# A helical minibinder against Treponema TresaDRAFT_1418

The starting design is a 67-residue minibinder that sets two helices against the UPF0178 protein TresaDRAFT_1418 from Treponema.

Target sequence: MHKLKIWIDADSAPVLMRRSAAEISSRNKCAVVFVANREIPTENAAEMVVCGEGKDEADNYIIRNASKNDIAITRDILFAERLVEKGITAMNDRGTVFTKDNIQDRLLERSMSMNLAEIGLGSKKKSTYGEKELKKFAATFEAELLRHIAAETYGYTL

Starting design: MKDLKAMTRKERRAVAKELFYEALENLIDLVDENLENNGPGDLSDEQWNEIYDAARDVSVAYIAIQQ

Folding the sequences together gives this model.
Amino acid sequence: MHKLKIWIDADSAPVLMRRSAAEISSRNKCAVVFVANREIPTENAAEMVVCGEGKDEADNYIIRNASKNDIAITRDILFAERLVEKGITAMNDRGTVFTKDNIQDRLLERSMSMNLAEIGLGSKKKSTYGEKELKKFAATFEAELLRHIAAETYGYTL
Amino acid sequence: MKDLKAMTRKERRAVAKELFYEALENLIDLVDENLENNGPGDLSDEQWNEIYDAARDVSVAYIAIQQ
Repeated sequence: MHKLKIWIDADSAPVLMRRSAAEISSRNKCAVVFVANREIPTENAAEMVVCGEGKDEADNYIIRNASKNDIAITRDILFAERLVEKGITAMNDRGTVFTKDNIQDRLLERSMSMNLAEIGLGSKKKSTYGEKELKKFAATFEAELLRHIAAETYGYTL
Repeated sequence: MKDLKAMTRKERRAVAKELFYEALENLIDLVDENLENNGPGDLSDEQWNEIYDAARDVSVAYIAIQQ
């Protein structure tokens, strides 16, 4: 069992994504931790942490407890920014690995989308999560996981 | 195995290269044994997991060579 952990911000995590993350982590002998404001069904040795409903309690728990070689999965771009600034790998449910270089573009996209919605020009299309999204997530996540396993196993820093 | 944390980058890469070839040889042996003993679709979950574990060791060693 590797020492690195996978942290899932589970309050908004698609069911397909969190199950896939747990399966991939278990297959690679890594522990996964779901963090949410309510109990979420856990499979394949996933740990569950239930935080209070206060704003940012799950985020603060992950930031406080994650190690530098851990991976955090979140849809919250503001939280992802905090992770990246602390040097903790962050990625979303659609296969995007956040970096200092790309995080500002993602923040700008969020700001522009919100501004357009305020004046009625924003997209009304609901985001969907199916096989296409899952496939991209799984490929990216496992590639990142292997990079982190290599760093732990061979004693270097990412 | 040597203490990898005490090694220089060059030394770690050399160890990773040796472990890469060992892992690759093990994967080849497992695949060859499988092909000799099983028809298409005959692998158990345990046999598939053994192949996945061997393939992961190859991948991880190769990633480490590049660091």

Binder helix 2 runs from target R27, N28 and K29 across a largely nonpolar surface that includes target L146, I149 and A150. Binder L4, R12, A16, L19, V60 and A64 gather around target Y154, while binder R12 and Q67 touch target Y156.

Nothing here is measured in a lab: both the structures and the effects are computed. Each candidate carries substitutions in the binder and is compared with the template, the best design so far.

## Helix 2 and the ends of the binder

R56E reverses the charge of a helix 2 arginine that hydrogen bonds to target N28 and the backbone of target R27, rests against target N28 and L146, and lies near the positive target K29. With R56E, predicted binding weakens. The candidate has no reliable placement on the target. Glutamate might suit the nearby lysine, but arginine's reach and hydrogen bond donors probably matter more.

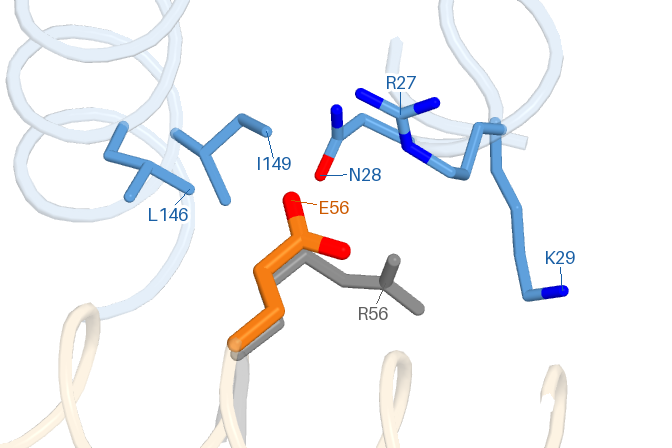
R56E is laid onto the template's pose beside target R27, N28, K29, L146 and I149, with the old side chain gray, the new one orange and target residues blue. Here and below, any dashes link polar atoms that lie close in one sampled model; the discussion ignores those that don't recur across predictions.

Binder I63 on helix 2 lies against target L146, R147 and A150, and the terminal Q67 touches target Y156. Consider I63F/Q67V, which tends to leave predicted binding alone. F63 keeps target L146 and R147 but not A150, and V67 still meets target Y156. The salt bridge from binder D53 to target K29 is lost. The retained nonpolar contacts may be enough to hold the helix, but the template stays as it is.

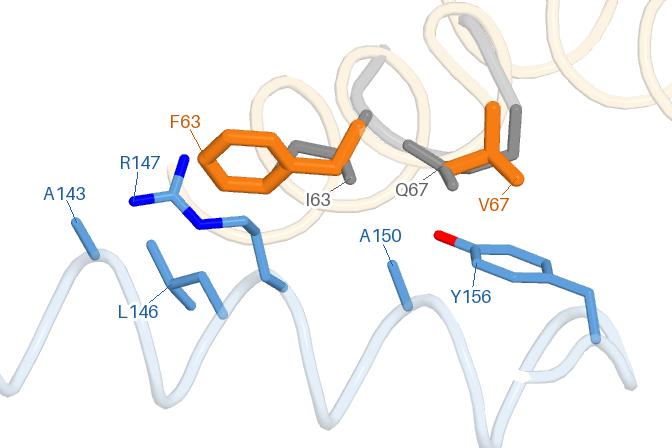
I63F/Q67V is shown with target A143, L146, R147, A150 and Y156.

I63A cuts the same isoleucine, which spans target L146, R147 and A150, down to a methyl group. The modeled complex suggests that this loosens binding relative to the template. No dependable binding arrangement emerges, plausibly because alanine is too short to cover that patch.

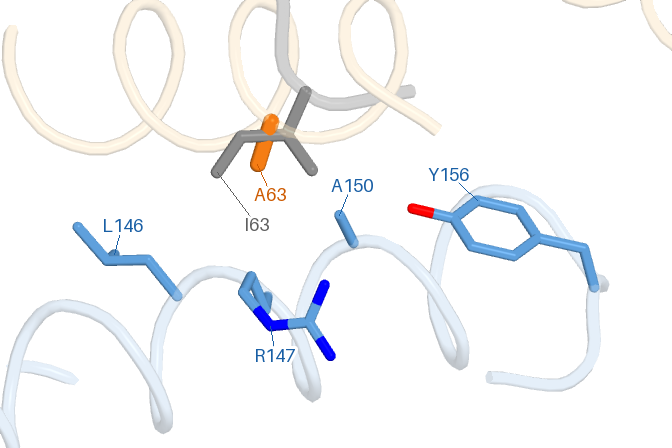
I63A is shown with target L146, R147, A150 and Y156.

L4F puts an aromatic ring in the binder's N-terminal loop, where leucine touches target Y154. Against the template, its predicted binding is judged equivalent. F4 meets the same tyrosine, so the ring seems to do the leucine's job here, and the template is unchanged.

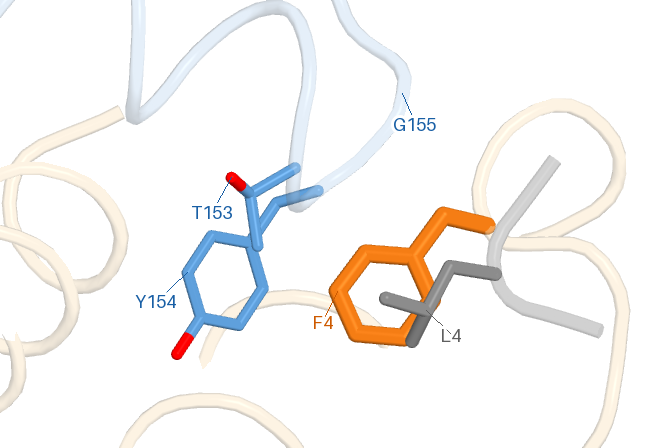
L4F is shown with target T153, Y154 and G155.

I63V/A64I shortens the side chain on target L146, R147 and A150 and enlarges its neighbor, which sits against target Y154. With this pair, predicted binding weakens. The binder's position becomes uncertain. Lost packing at 63 or crowding at 64 could be responsible, and the two cannot be separated.

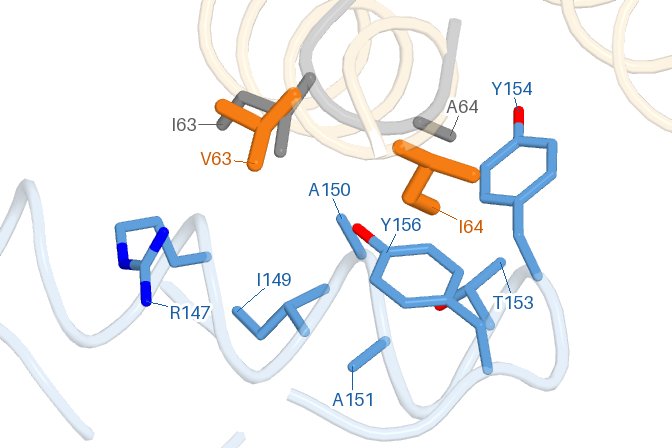
I63V/A64I is laid onto the template's pose beside target R147, I149, A150, A151, T153, Y154 and Y156.

Next, glutamate replaces the isoleucine on target L146, R147 and A150, and methionine replaces the glutamine on target Y156. Consider this candidate, I63E/Q67M, which tends to worsen predicted binding. It yields no trustworthy complex. Burying a carboxylate may cost more than target R147 can repay, though the methionine could also contribute.

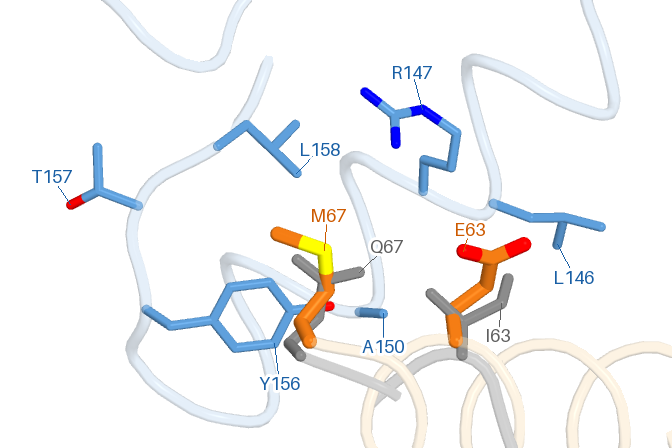
I63E/Q67M is shown with target L146, R147, A150, Y156, T157 and L158.

## Helix 1 and the N-terminal loop

R12M/A16L alters two helix 1 residues: R12 leans on target Y154 and Y156, and A16 on target Y154. The modeled complex suggests about the same binding as the template, which is retained. M12 has no steady partner, while L16 stays against target Y154. The larger leucine may offset the loss of arginine's contacts.

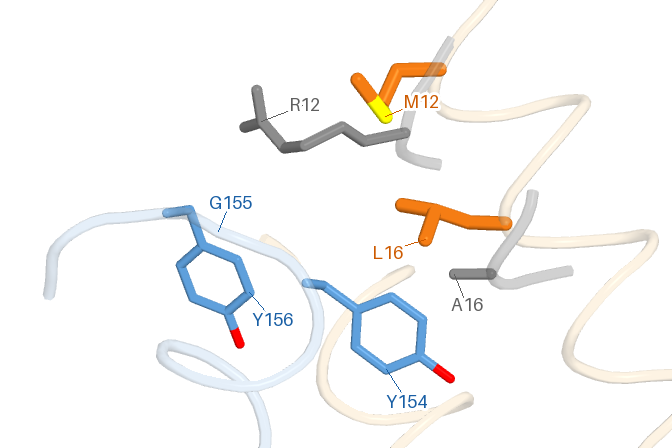
R12M/A16L is shown with target Y154, G155 and Y156.

K2Y replaces a loop lysine that has no regular contact with the target. Against the template, its predicted binding is judged better, and it becomes the new template. Y2 makes no steady contact either, so the contacts do not explain the gain.

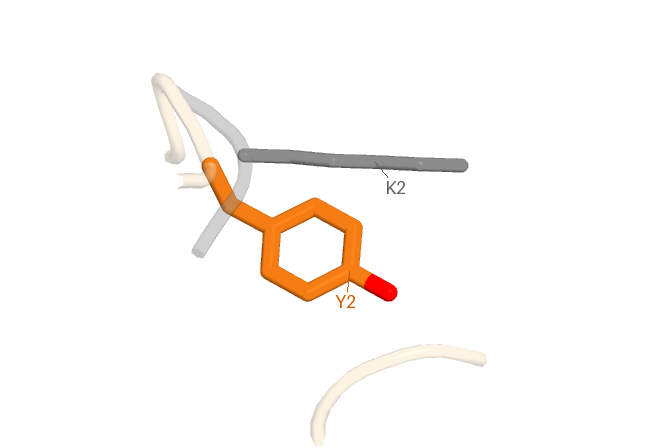
K2Y is shown with no target residue close enough to draw.

## Helix 2 and its neighbors

A64L enlarges the small helix 2 residue that lies against target Y154. With A64L, predicted binding weakens sharply. The binder cannot be placed with confidence. The likeliest reading, consistent with I63V/A64I, is that there is little room between this helix and the target tyrosine.

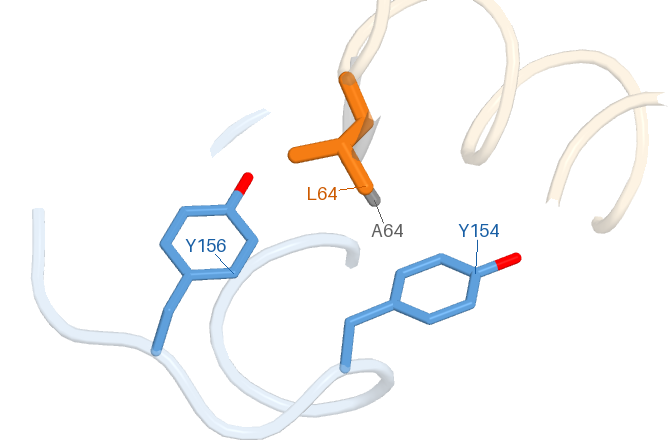
A64L is shown with target Y154 and Y156.

Binder R56 hydrogen bonds to target R27 and N28, and binder I63 covers target L146, R147 and A150. Consider R56E/I63L, which is predicted to worsen binding greatly. No clear bound arrangement remains. R56E is already unfavorable alone, so this says little about whether leucine fits at 63.

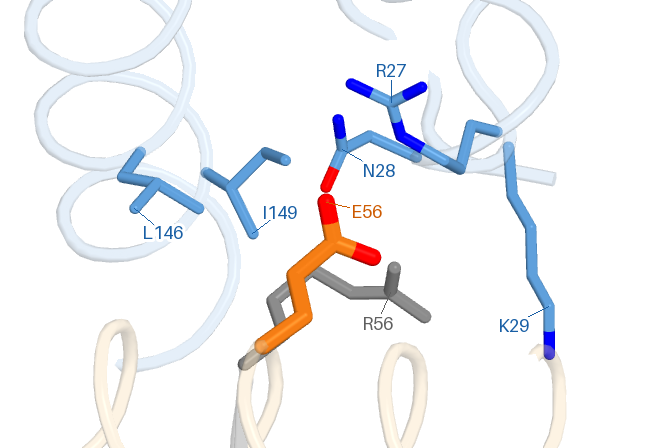
R56E from this pair is laid onto the template's pose beside target R27, N28, K29, L146 and I149.

I63W brings the largest aromatic side chain to the isoleucine's site on target L146, R147 and A150. The modeled complex suggests much looser binding than the template's. Its geometry is too uncertain to assign contacts. Phenylalanine is tolerated in I63F/Q67V, so tryptophan's double ring may exceed the available space.

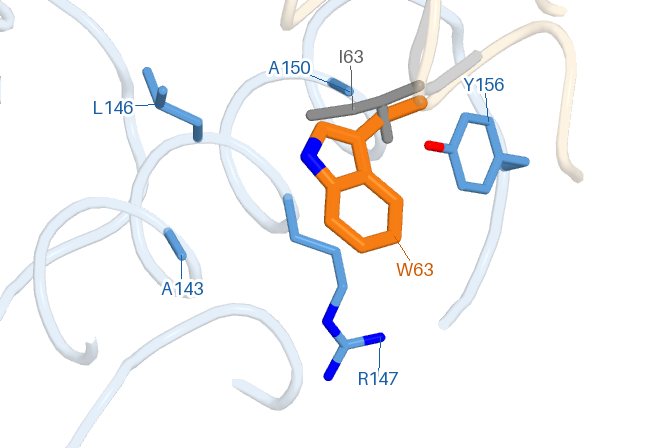
I63W is shown with target A143, L146, R147, A150 and Y156.

K5N/A61M changes a loop lysine with no steady target partner and a helix 2 alanine that only grazes target Y154. Against the template, its predicted binding is judged far worse. The candidate finds no reliable position. Methionine might crowd the residues around that tyrosine, but an effect of N5 on the loop cannot be excluded.

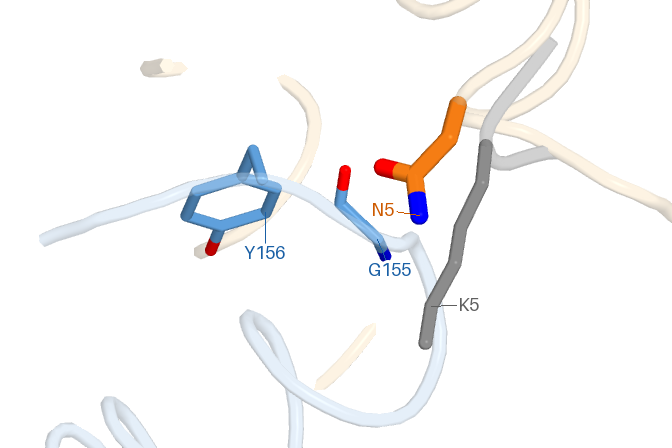
K5N from this pair is shown with target G155 and Y156.

## The polar contacts and the target tyrosines

N34H/Q67N changes a helix 1 residue without a steady target contact and shortens the terminal amide that rests on target Y156. With N34H/Q67N, predicted binding improves, and both substitutions join the template. N67 still touches target Y156, and H34 gains no partner. The contacts reveal neither the cause nor which substitution matters.

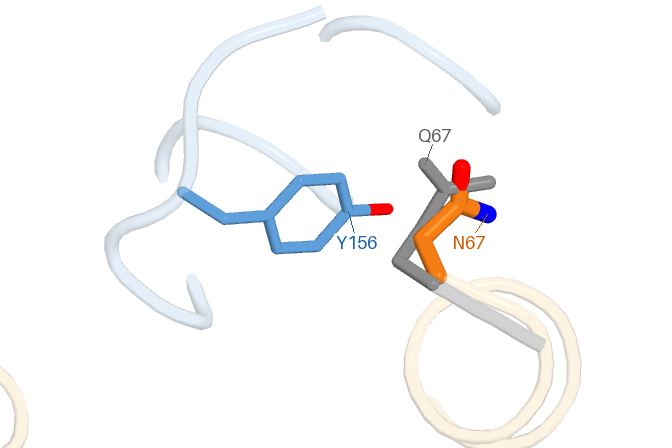
Q67N from this pair is shown with target Y156.

Binder D53 on helix 2 forms a salt bridge with target K29. Consider D53H, which is expected to worsen binding severely. The model gives no dependable placement. Losing negative charge beside target R27 and K29 may hurt, or the ring may fit poorly. The bridge alone is an unlikely explanation, since I63F/Q67V loses it with little net effect.

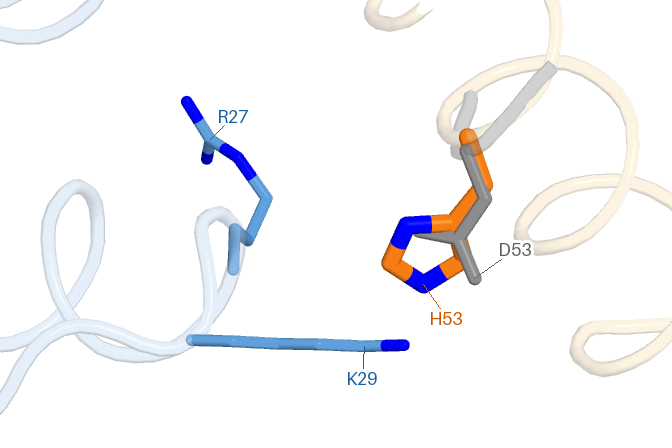
D53H is shown with target R27 and K29.

R12K keeps the positive charge of the arginine lying against target Y154 and Y156. The modeled complex suggests that it greatly loosens binding relative to the template. No contacts can be read with confidence. Arginine's flat guanidinium group may suit aromatic rings better than lysine's amine does. Still, R12M/A16L is tolerated on an earlier template, so arginine is not required in every setting.

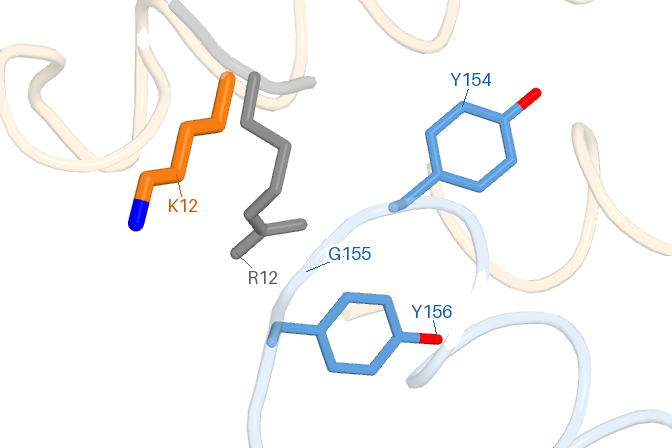
R12K is shown with target Y154, G155 and Y156.

L19E puts a carboxylate on helix 1 where leucine touches target Y154. Against the template, its predicted binding is judged better, and it is carried forward. E19 still lies against target Y154 and now hydrogen bonds to it. The gain probably comes from giving the tyrosine's hydroxyl a partner while preserving the packing.

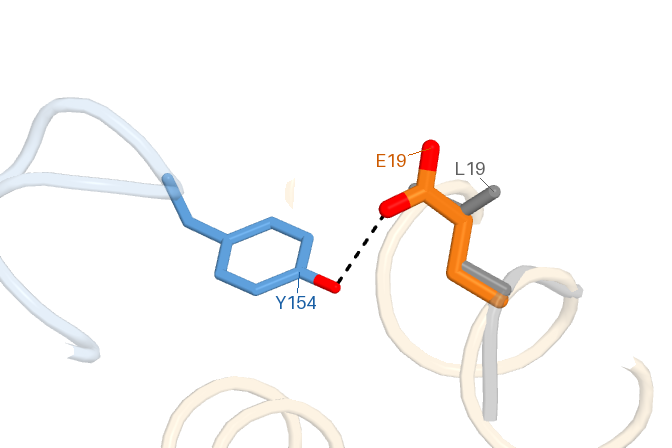
L19E is shown with target Y154.

Y52G removes a helix 2 side chain that, in this template, rests on target R27 and N28 and hydrogen bonds to both and to target E142. With Y52G, predicted binding weakens. G52 has no lasting contact with the target. Losing the ring and hydroxyl is the likely cause, and glycine may also destabilize the helix.

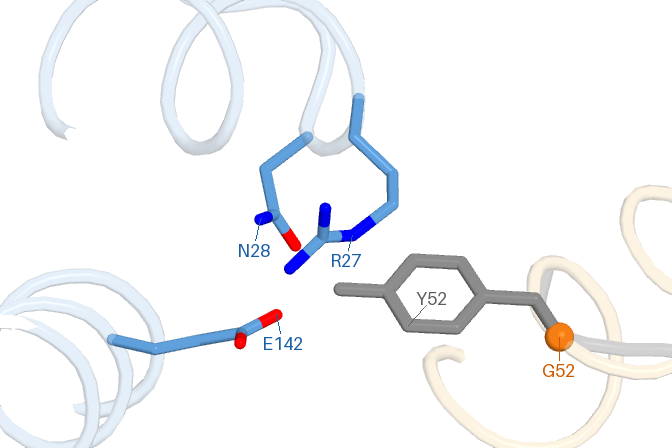
Y52G is shown with target R27, N28 and E142.

Binder L4 touches target Y154, while binder G41, in the loop between the helices, has no steady target contact. Consider L4F/G41D, which tends to improve predicted binding and becomes the template. F4 reaches target T153 as well as Y154, and D41 finds no partner on the target. The broader ring contact may help, but L4F alone is neutral in the starting design, so D41 or the intervening substitutions may matter.

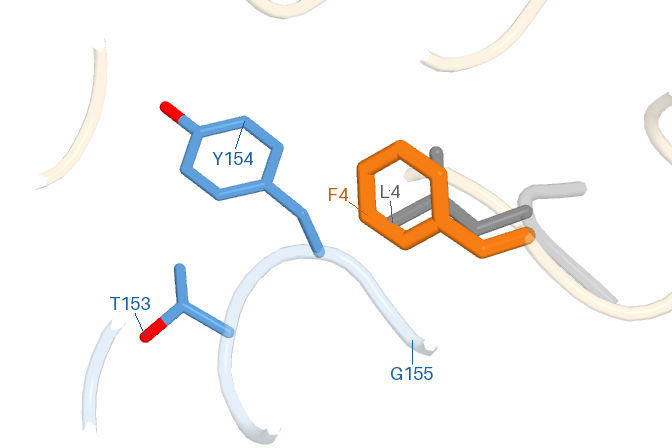
L4F from this pair is shown with target T153, Y154 and G155.

F4V/Y52N replaces two aromatics: F4 lies on target T153 and Y154, and Y52 rests on target R27 and N28 while hydrogen bonding to target N28 and E142. The modeled complex suggests looser binding than the template's. V4 retains only target Y154, and N52 has no steady contact. Both side chains appear to lack reach, though their shares of the loss are unknown.

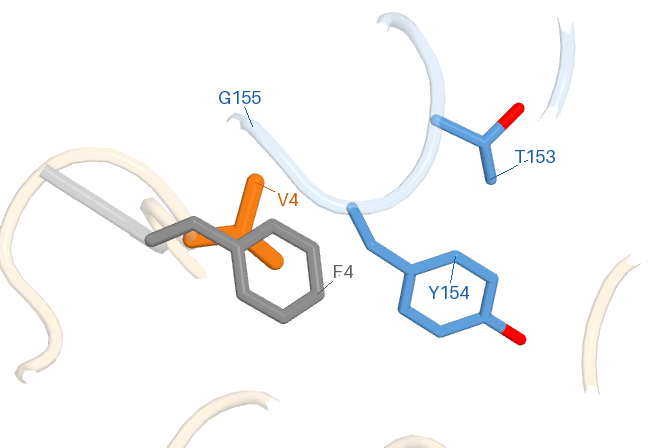
F4V from this pair is shown with target T153, Y154 and G155.

## The whole interface

The best design of the series is K2Y/L4F/L19E/N34H/G41D/Q67N. It is predicted to bind far better than the starting design, and its interface is modeled with confidence.

Final design: MYDFKAMTRKERRAVAKEEFYEALENLIDLVDEHLENNGPDDLSDEQWNEIYDAARDVSVAYIAIQN

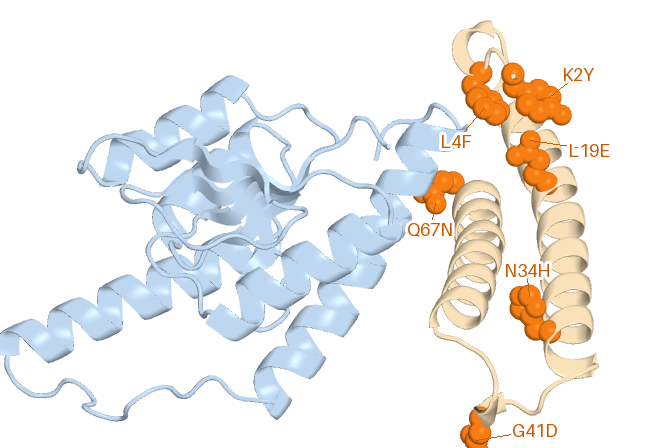
The final complex has the target in pale blue and the binder in pale orange, with side chains that differ from the start as orange spheres.

The predictions favor a binder that surrounds target Y154. Binder F4, R12, A16, V60 and A64 supply packing, and E19 adds a hydrogen bond acceptor. Binder R12 and N67 also cover target Y156. On the patch formed by target L146, R147 and A150, position 63 favors a substantial nonpolar side chain: isoleucine fits, and phenylalanine is tolerated alongside Q67V.

Around target R27, N28 and E142, the predictions favor long side chains that both pack and hydrogen bond, namely binder Y52 and R56. Aspartate is preferred to histidine at binder position 53, although its salt bridge is not among the final contacts. Binder Y2, H34 and D41 are retained without an evident role at the interface.

The single substitutions to avoid, by these predictions, are alanine or tryptophan at 63, leucine at 64, glutamate at 56, histidine at 53, lysine at 12 and glycine at 52. Valine or glutamate at 63, methionine at 61, asparagine at 5 or 52 and valine at 4 also warrant caution, though each appears only as part of a pair.